The target is a bacterial NUDIX hydrolase, from an enzyme family known for cleaving nucleoside diphosphate derivatives. The site is a patchwork of strands and loops with a short stretch of helix, where aromatic side chains and prolines offer hydrophobic surface alongside several charged residues.

Target sequence: MNPPPVAAAPSATLVLLRDAPKGVEVLLVRRNRRLDFHGGAWVFPGGRIDDADRASGVGELDAARRAAVRELQEEAGLTVDPEPLLHVSTWTTPEIAPKRFRTLFFVARGDGAVQVDGGEIHDHRWIAPRVALEQQIAGELELPPPQHVTLLMIEPFASVDDVLDSVRASEPIDFTPRFVRSAGDPVCLYEGDAGYETGVLDAPGARHRLWLSAPQWRYERS

The starting design is an 87-residue minibinder with three helices: MSIEELVRQIIDQYEREYGVDLGPDDPEEDREIKEDIINFISAFIRFISGFGPFDDEEMIELIRDFLRKFLNEFERELRRRRRRRRR

In silico complex, binder last:
């Protein structure tokens, strides 16, 4: 009998979108850490949900919106209203981890000059999703799975309005990965995959999974 | 410091604390297993890093815990290979 999973602490992440001459761009920031990845880990702005974000007894979703906006201001010097933030997904750290987050991802339109805080964040990029994904394949930029999958979801759209319309028309997606091995490489199974409950990769049915095979990750959702 | 360097340091510490030798009796074979462990743990830590705002201390805890959870599997494989060589 396995021990129960550690409780996941709440956090919020903001996928800030802008229209640009060649399509949609997203804001990525690079955190100032002693630990570096090859090419650096670029993430969307965000952070933990604080007690102040929960003030006035607001629900979890509104607290997460407040946190996302607050973290954007702190990390990038940009301001957006929390009400237009659209919840697109929730990413929960795998059950086997000793420290876990449950992170609500929001999309919103934004503009303005980025001013990184210089302490926690030391760099930023506005980048097209396709360009970021190509740079990951080339080893020039590292994207953790939530960033990778989110960029894949945004990449087909030509404008911020099209992204926002798509998110409004959809239910937010839950991602609590269950880790299995295939020929030595890890595979992440997500909710809705026919093998999610059993870990059986060959189970017939729906797919929702990420193959972490080098050099190019492969995301399936059917 | 890279994730790979940190994982290697933690593996070296584990070897000292528990009297385990993941290094070479056969340099070719033992080197491969230790590098496989480093690569596997490093990939998992990179995988996890985007799920939330982990700080450096929390990342170190993740590495240590993940190593502890899976190292028994790697130790059994190494002991199996060493038993074959002694025959």
């Amino acid at each position: 009998m396995n021990p129960p999973p550690v409780a996941a602490a709440p956090s919020a992440t903001l996928v800030l979108l802008r229209d640009a001459p060649k399509g949609v761009e997203v804001l990525l920031v690079r955190r100032n850490r002693r630990l570096d990845f090859h090419g650096g880990a670029w993430v969307f702005p965000g952070g933990r949900i604080d007690d102040a974000d929960r003030a006035s007894g607001v629900g979890e979703l509104d607290a997460a919106r407040r946190a996302a906006v607050r973290e954007l201001q702190e990390e990038a010097g940009l301001t957006v209203d929390p009400e237009p933030l659209l919840h697109v997904s929730t990413w929960t750290t795998p059950e086997i981890a000793p420290k876990r987050f449950r992170t609500l991802f929001f999309v919103a339109r934004g503009d303005g000059a980025v001013q990184v805080d210089g302490g926690e964040i030391h760099d930023h990029r506005w980048i097209a999703p396709r360009v970021a994904l190509e740079q990951q394949i080339a080893g020039e930029l590292e994207l953790p799975p939530p960033q990778h999958v989110t960029l894949l979801m945004i990449e087909p759209f030509a404008s911020v309005d099209d992204v926002l319309d798509s998110v409004r028309a959809s239910e937010p997606i839950d991602f609590t990965p269950r880790f299995v091995r295939s020929a030595g490489d890890p595979v992440c199974l997500y909710e809705g995959d026919a093998g999610y409950e059993t870990g059986v990769l060959d189970a017939p049915g729906a797919r929702h999974r990420l193959w972490l095979s080098a050099p190019q990750w492969r995301y399936e959702r059917s | 410091m890279s994730i790979e360097e940190l994982v290697r340091q933690i593996i070296d510490q584990y070897e000292r604390e528990y009297g385990v030798d993941l290094g070479p009796d056969d340099p070719e074979e033992d080197r491969e297993i230790k590098e496989d462990i480093i690569n596997f743990i490093s990939a998992f830590i990179r995988f996890i890093s985007g799920f939330g705002p982990f700080d450096d201390e929390e990342m170190i805890e993740l590495i240590r815990d993940f190593l502890r959870k899976f190292l028994n599997e790697f130790e059994r494989e190494l002991r199996r290979r060493r038993r074959r060589r002694r025959r």

The binder's first helix rests against a target loop carrying L35 and F37. Its second helix runs across the target's F179, P145 and W91, and its third lies along the target loop from I96 to K99. Each trial mutates the best design so far, the incumbent, and is compared with it. All the structures and binding effects here are computed predictions, and none has been measured.

## Trial 1: F40->M and F54->L

Predicted affinity after F40->M and F54->L stands below that of the incumbent. In the second helix, F40 packs against the target's F179, while methionine lies against the target's R181 instead. In the loop after that helix, L54 keeps the backbone hydrogen bond to target R33 but gives up the packing that F54 makes with target K99 and F101.

Each mutation removes a contact between aromatic rings, and either could be responsible. The starting design stays.

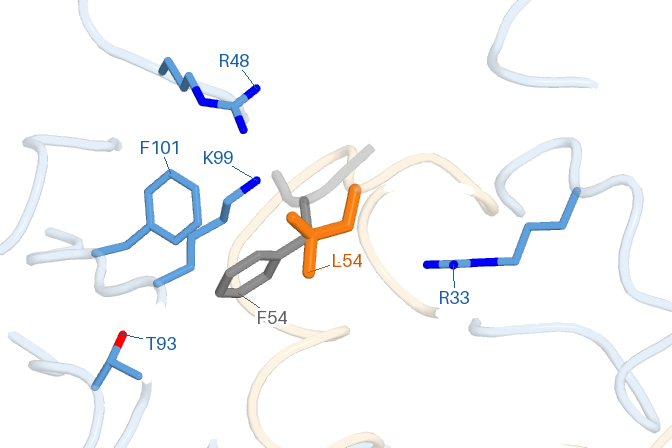
F54->L with the old side chain in gray, the new one in orange, and target residues R33, R48, T93, K99 and F101 in blue. These views use one predicted model apiece and draw its polar contacts as dashes; a bond that most other predictions lack is treated as absent in the text.

## Trial 2: D55->S

With D55->S, the binder is predicted to hold the target about as tightly as the incumbent does. This loop aspartate only grazes the target's R33 and R48, and serine just brushes R33. An acid near arginines can look important, but this one forms no steady salt bridge, which may be why its charge is dispensable. The mutation is not kept.

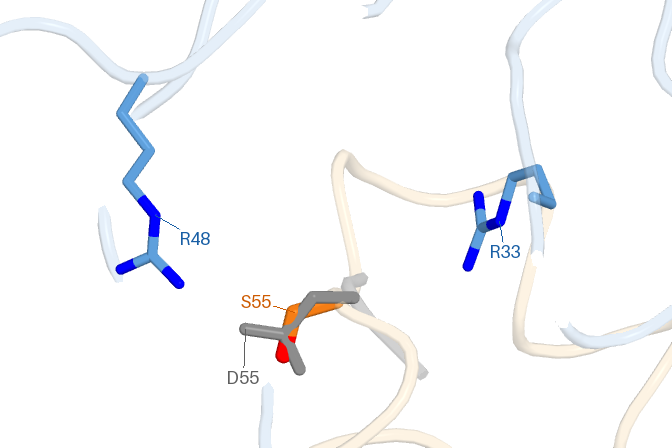
D55->S beside the target's R33 and R48.

## Trial 3: D56->I

Between the incumbent and the D56->I variant, the better predicted binder is the incumbent, by a wide margin. D56, early in the third helix, packs against the target's R34, forms a salt bridge with it and hydrogen bonds to its backbone. Isoleucine touches target R34 and L35 but can make neither polar interaction.

The likely lesson is that extra hydrophobic contact is a poor trade for a well-placed carboxylate. Some packing also disappears elsewhere, including that of binder R46 against target F37. D56 stays.

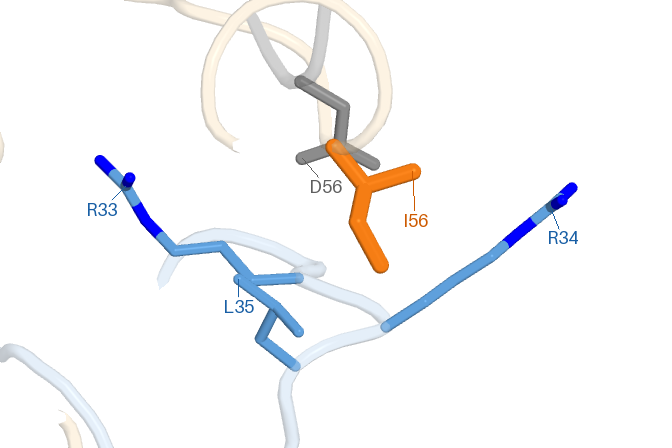
D56->I with the target's R33, R34 and L35.

## Trial 4: L6->R and F40->W

Computed affinity after L6->R and F40->W is roughly level with the incumbent's. In the first helix, arginine packs against the target's L35 as leucine does, presumably through the aliphatic part of its side chain. Tryptophan at position 40 trades the target's F179 for R181.

Methionine makes the same trade in trial 1, so leaving F179 does not always come with a penalty, although paired mutations can mask each other. Neither is carried forward.

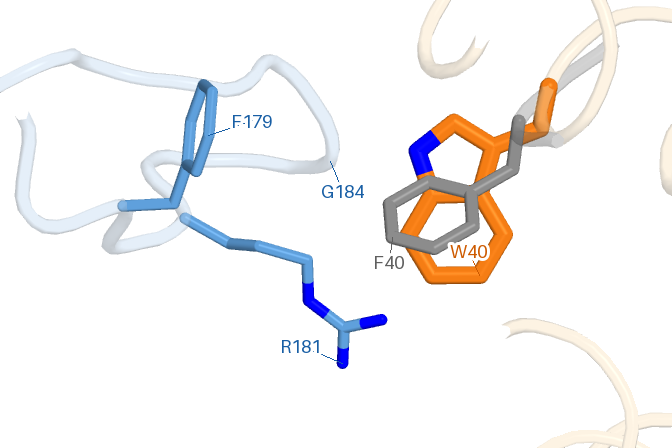
F40->W near the target's F179, R181 and G184.

## Trial 5: F51->L and E58->D

Given F51->L and E58->D, the binder is predicted to grip the target more tightly. F51, at the end of the second helix, sits among the target's W91, T92, T93, P146 and P177. Leucine lets go of T92 and P177 but keeps the rest, along with a backbone hydrogen bond to target T103. In the third helix, the shorter D58 retains the salt bridge to target K99 and loses the one to target R48.

Both positions shed contacts, yet binder F40 and A43 now reach target P186, and binder F44 reaches target P94. Smaller side chains may let the second helix settle differently, though neither mutation can be credited alone. Both enter the new incumbent.

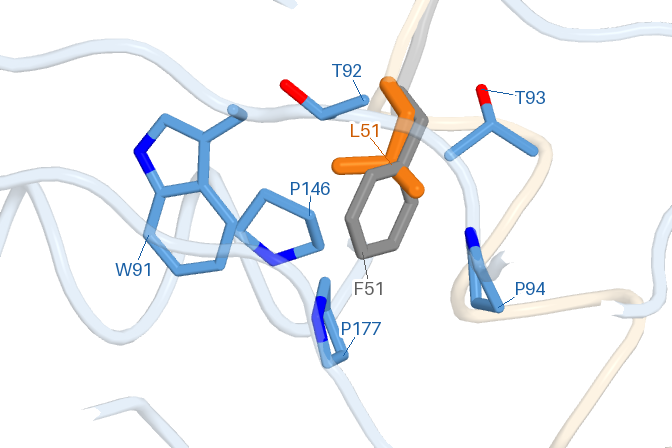
F51->L among the target's W91, T92, T93, P94, P146 and P177.

## Trial 6: D36->E and S49->L

Of the incumbent and the variant carrying D36->E and S49->L, the variant is expected to bind better. Both positions lie in the second helix. The binder's D36 has no lasting contact with the target, whereas glutamate, one methylene longer, forms a salt bridge with target R181. S49 only skims the target's R33 and P144, while leucine packs against its R33, F37 and A41.

Longer reach and better filling of a partly hydrophobic patch are both plausible reasons for the gain. The pair is carried forward.

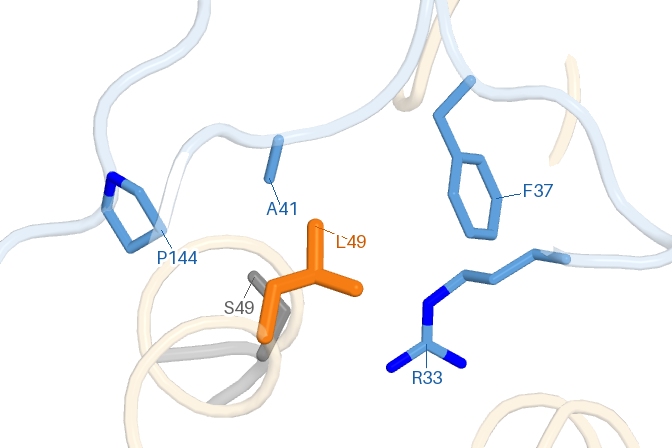
S49->L with the target's R33, F37, A41 and P144.

## Trial 7: L49->F

Modelled affinity after L49->F falls below the incumbent's. Phenylalanine still touches the target's R33 and A41, but exchanges F37 for P144. Further along the helix, binder E36 loses its salt bridge to target R181, and binder A43 parts from target P186.

Other packing does appear, but the pattern suggests that the rigid ring is too bulky here and nudges the helix out of place. L49 stays.

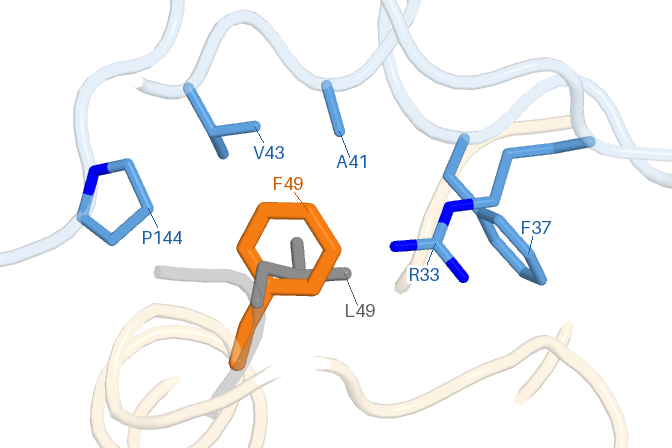
L49->F among the target's R33, F37, A41, V43 and P144.

## Trial 8: F47->Y

With F47->Y, the design is predicted to bind much like the incumbent. F47 projects from the second helix into a hydrophobic cluster formed by the target's W91, P94, P145, P146, P177 and F179. Tyrosine keeps all of these except P94, adds target C188 and Y190, and hydrogen bonds to Y190.

A hydroxyl must give up water to enter such a site, and the new bond may only repay that cost. The incumbent keeps F47.

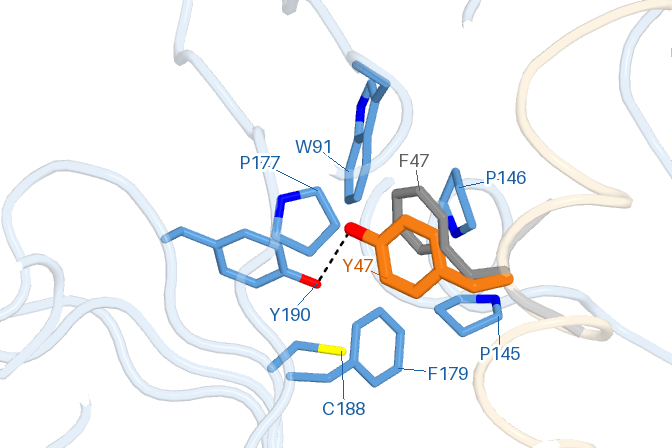
F47->Y surrounded by the target's W91, P145, P146, P177, F179, C188 and Y190.

## Trial 9: L6->W and G52->F

Between the incumbent and the variant with L6->W and G52->F, the prediction has no clear favorite. Tryptophan retains leucine's contacts with the target's L35 and F37 and adds the target's D36. In the binder's loop, G52 has no steady partner, while phenylalanine meets target F101.

Meanwhile, binder P53 loses its own contact with F101, and binder F54 loses its backbone hydrogen bond to target R33. The added bulk seems to rearrange the packing without improving it, and both mutations are dropped.

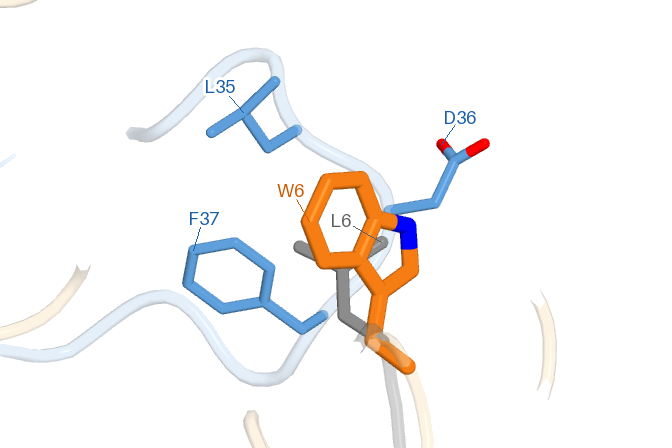
L6->W against the target's L35, D36 and F37.

## Trial 10: E36->A and E73->M

Predicted affinity after E36->A and E73->M stands about even with the incumbent's. Alanine removes the salt bridge to target R181. Position 73, in the third helix, makes no stable target contact as either glutamate or methionine.

The bridge therefore looks expendable, perhaps because water competes for its charges. That hints that leucine matters more in trial 6, although no variant tests either of that trial's mutations alone. The incumbent is unchanged.

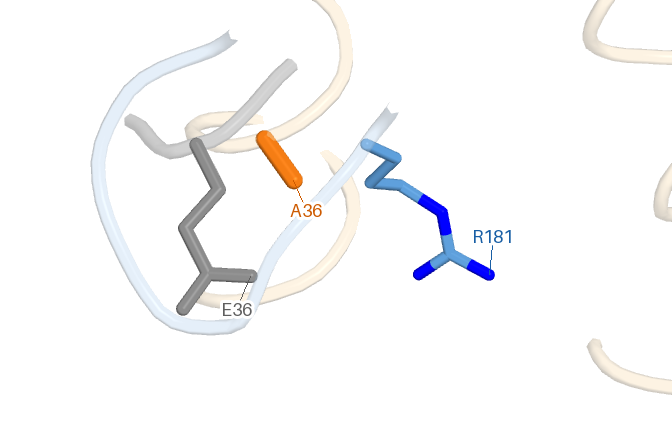
E36->A near the target's R181.

## Trial 11: R46->F and D65->S

Carrying R46->F and D65->S, the binder is expected to hold the target more loosely. R46, in the second helix, packs against the target's E142 and W217 and forms a salt bridge with E142. Phenylalanine extends the packing to target F37, L143 and P144 but cannot pair with the acid. In the third helix, position 65 touches target P98 before and after.

Leaving E142 beside a nonpolar ring is a plausible cause of the loss, though the serine may contribute too. Neither mutation is kept.

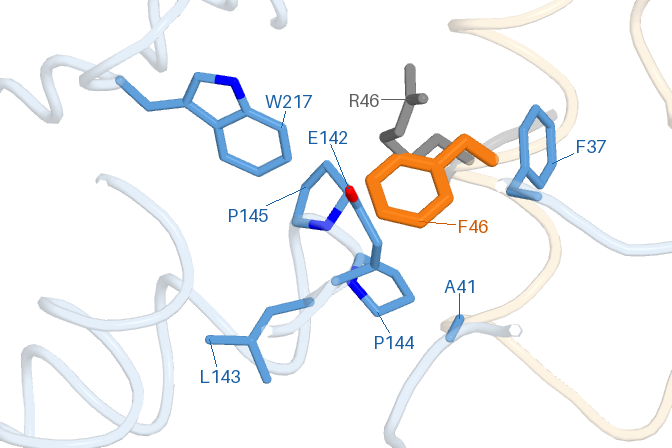
R46->F with the target's F37, A41, E142, L143, P144, P145 and W217.

## Trial 12: F54->Y

Of the incumbent and the F54->Y variant, the stronger modelled binder is the incumbent. Tyrosine preserves the backbone hydrogen bond to target R33 and the packing against target K99 and F101. It replaces packing against target T93 with a hydrogen bond, and also bonds to the backbone of K99.

The second helix, however, loses contacts: binder F44 with target P94, R46 with target W217, and F47 with target W91. Accommodating the hydroxyl may cost more across the interface than its bonds return. The mutation is discarded.

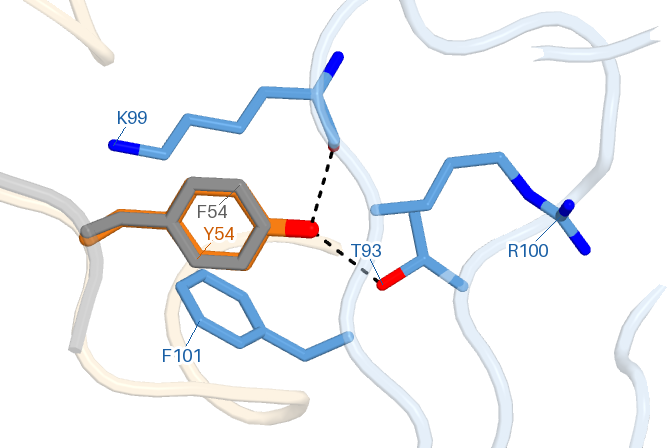
F54->Y beside the target's T93, K99, R100 and F101.

## Trial 13: E73->Q

Computed affinity after E73->Q is on a par with the incumbent's. Neither the acid nor its neutral amide counterpart holds a steady target contact in this comparison, so removing the charge probably has little to disturb. E73 remains.

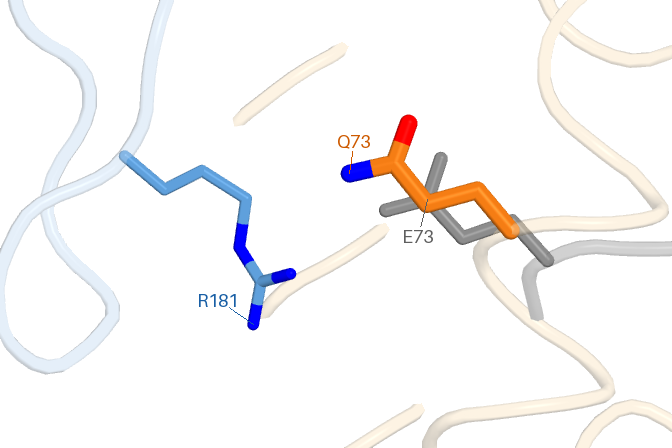
E73->Q shown with the target's R181.

## Trial 14: L6->R

With L6->R alone, the design is predicted to bind about as well as the incumbent. Arginine keeps leucine's contact with target F37, leaves target L35 and forms a salt bridge with the target's D36. Nearby, binder I10 and I45 gain contact with F37 as binder I3 loses it.

These exchanges appear to cancel, in keeping with the tolerance of position 6 in trials 4 and 9. Leucine stays.

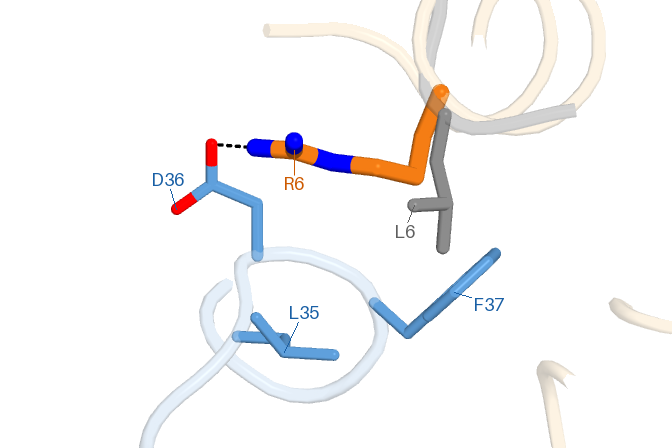
L6->R next to the target's L35, D36 and F37.

## Trial 15: F54->L

Between the incumbent and the F54->L variant, the better predicted binder is the variant. Leucine keeps only the packing against target K99, giving up target T93 and F101 and the backbone hydrogen bond to target R33. These local contacts do not explain the gain.

Elsewhere, binder R31 forms a salt bridge with target D185 and a hydrogen bond to the backbone of target G184, and binder N39 meets target P186, although F44 and L49 lose some packing. The smaller side chain may let the binder shift toward that end of the site. The opposite result in trial 1 could reflect either the accompanying F40->M or the different background. This time, F54->L is kept.

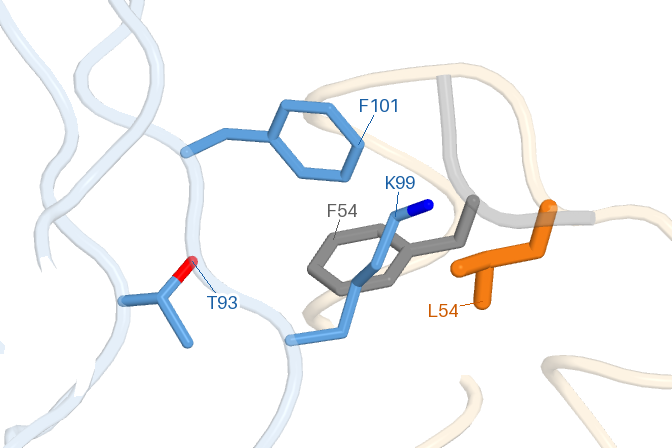
F54->L with the target's T93, K99 and F101.

## The final design

The best design overall is the variant from trial 15: MSIEELVRQIIDQYEREYGVDLGPDDPEEDREIKEEIINFISAFIRFILGLGPLDDEDMIELIRDFLRKFLNEFERELRRRRRRRRR

It carries D36->E, S49->L, F51->L, F54->L and E58->D. It is predicted to bind far better than the starting design, and its interface is modelled with confidence.

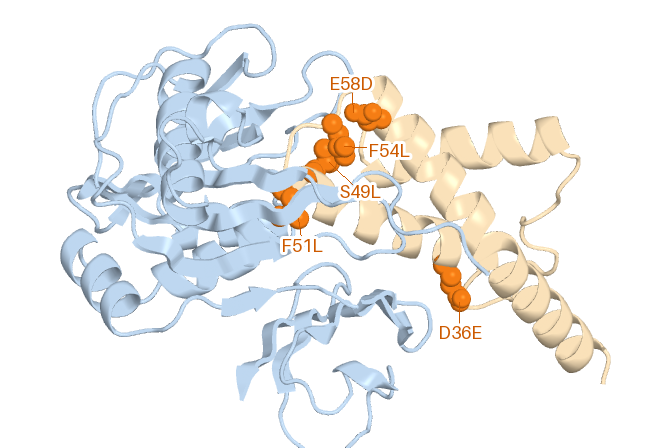
The final complex, with the target in pale blue, the binder in pale orange and the side chains that differ from the start as orange spheres.

## What this target wants

The predictions favor a hydrophobic face on the binder's second helix. F40, A43 and F44 cover the target's F179, and an aromatic ring at position 47, either phenylalanine or tyrosine, sits among target W91 and the nearby prolines. Around the end of that helix, moderate size is preferred: leucine outperforms phenylalanine at 49, at 54 in the later background, and at 51 when paired with E58->D.

Around this core, the predictions favor complementary charges, with binder R46 facing target E142, D58 facing target K99 and R31 facing target D185. Aspartate at 56, beside target R34, is strongly preferred over isoleucine, even though its salt bridge is absent from the final model. Binder positions 6, 36, 55 and 73 appear more forgiving.

The changes to avoid are hydrophobic replacements at 56 and probably 46, a bulky ring at 49, and tyrosine at 54. Each makes new local contacts in a design with lower predicted affinity, so a side chain is best judged by how the whole binder sits on the target.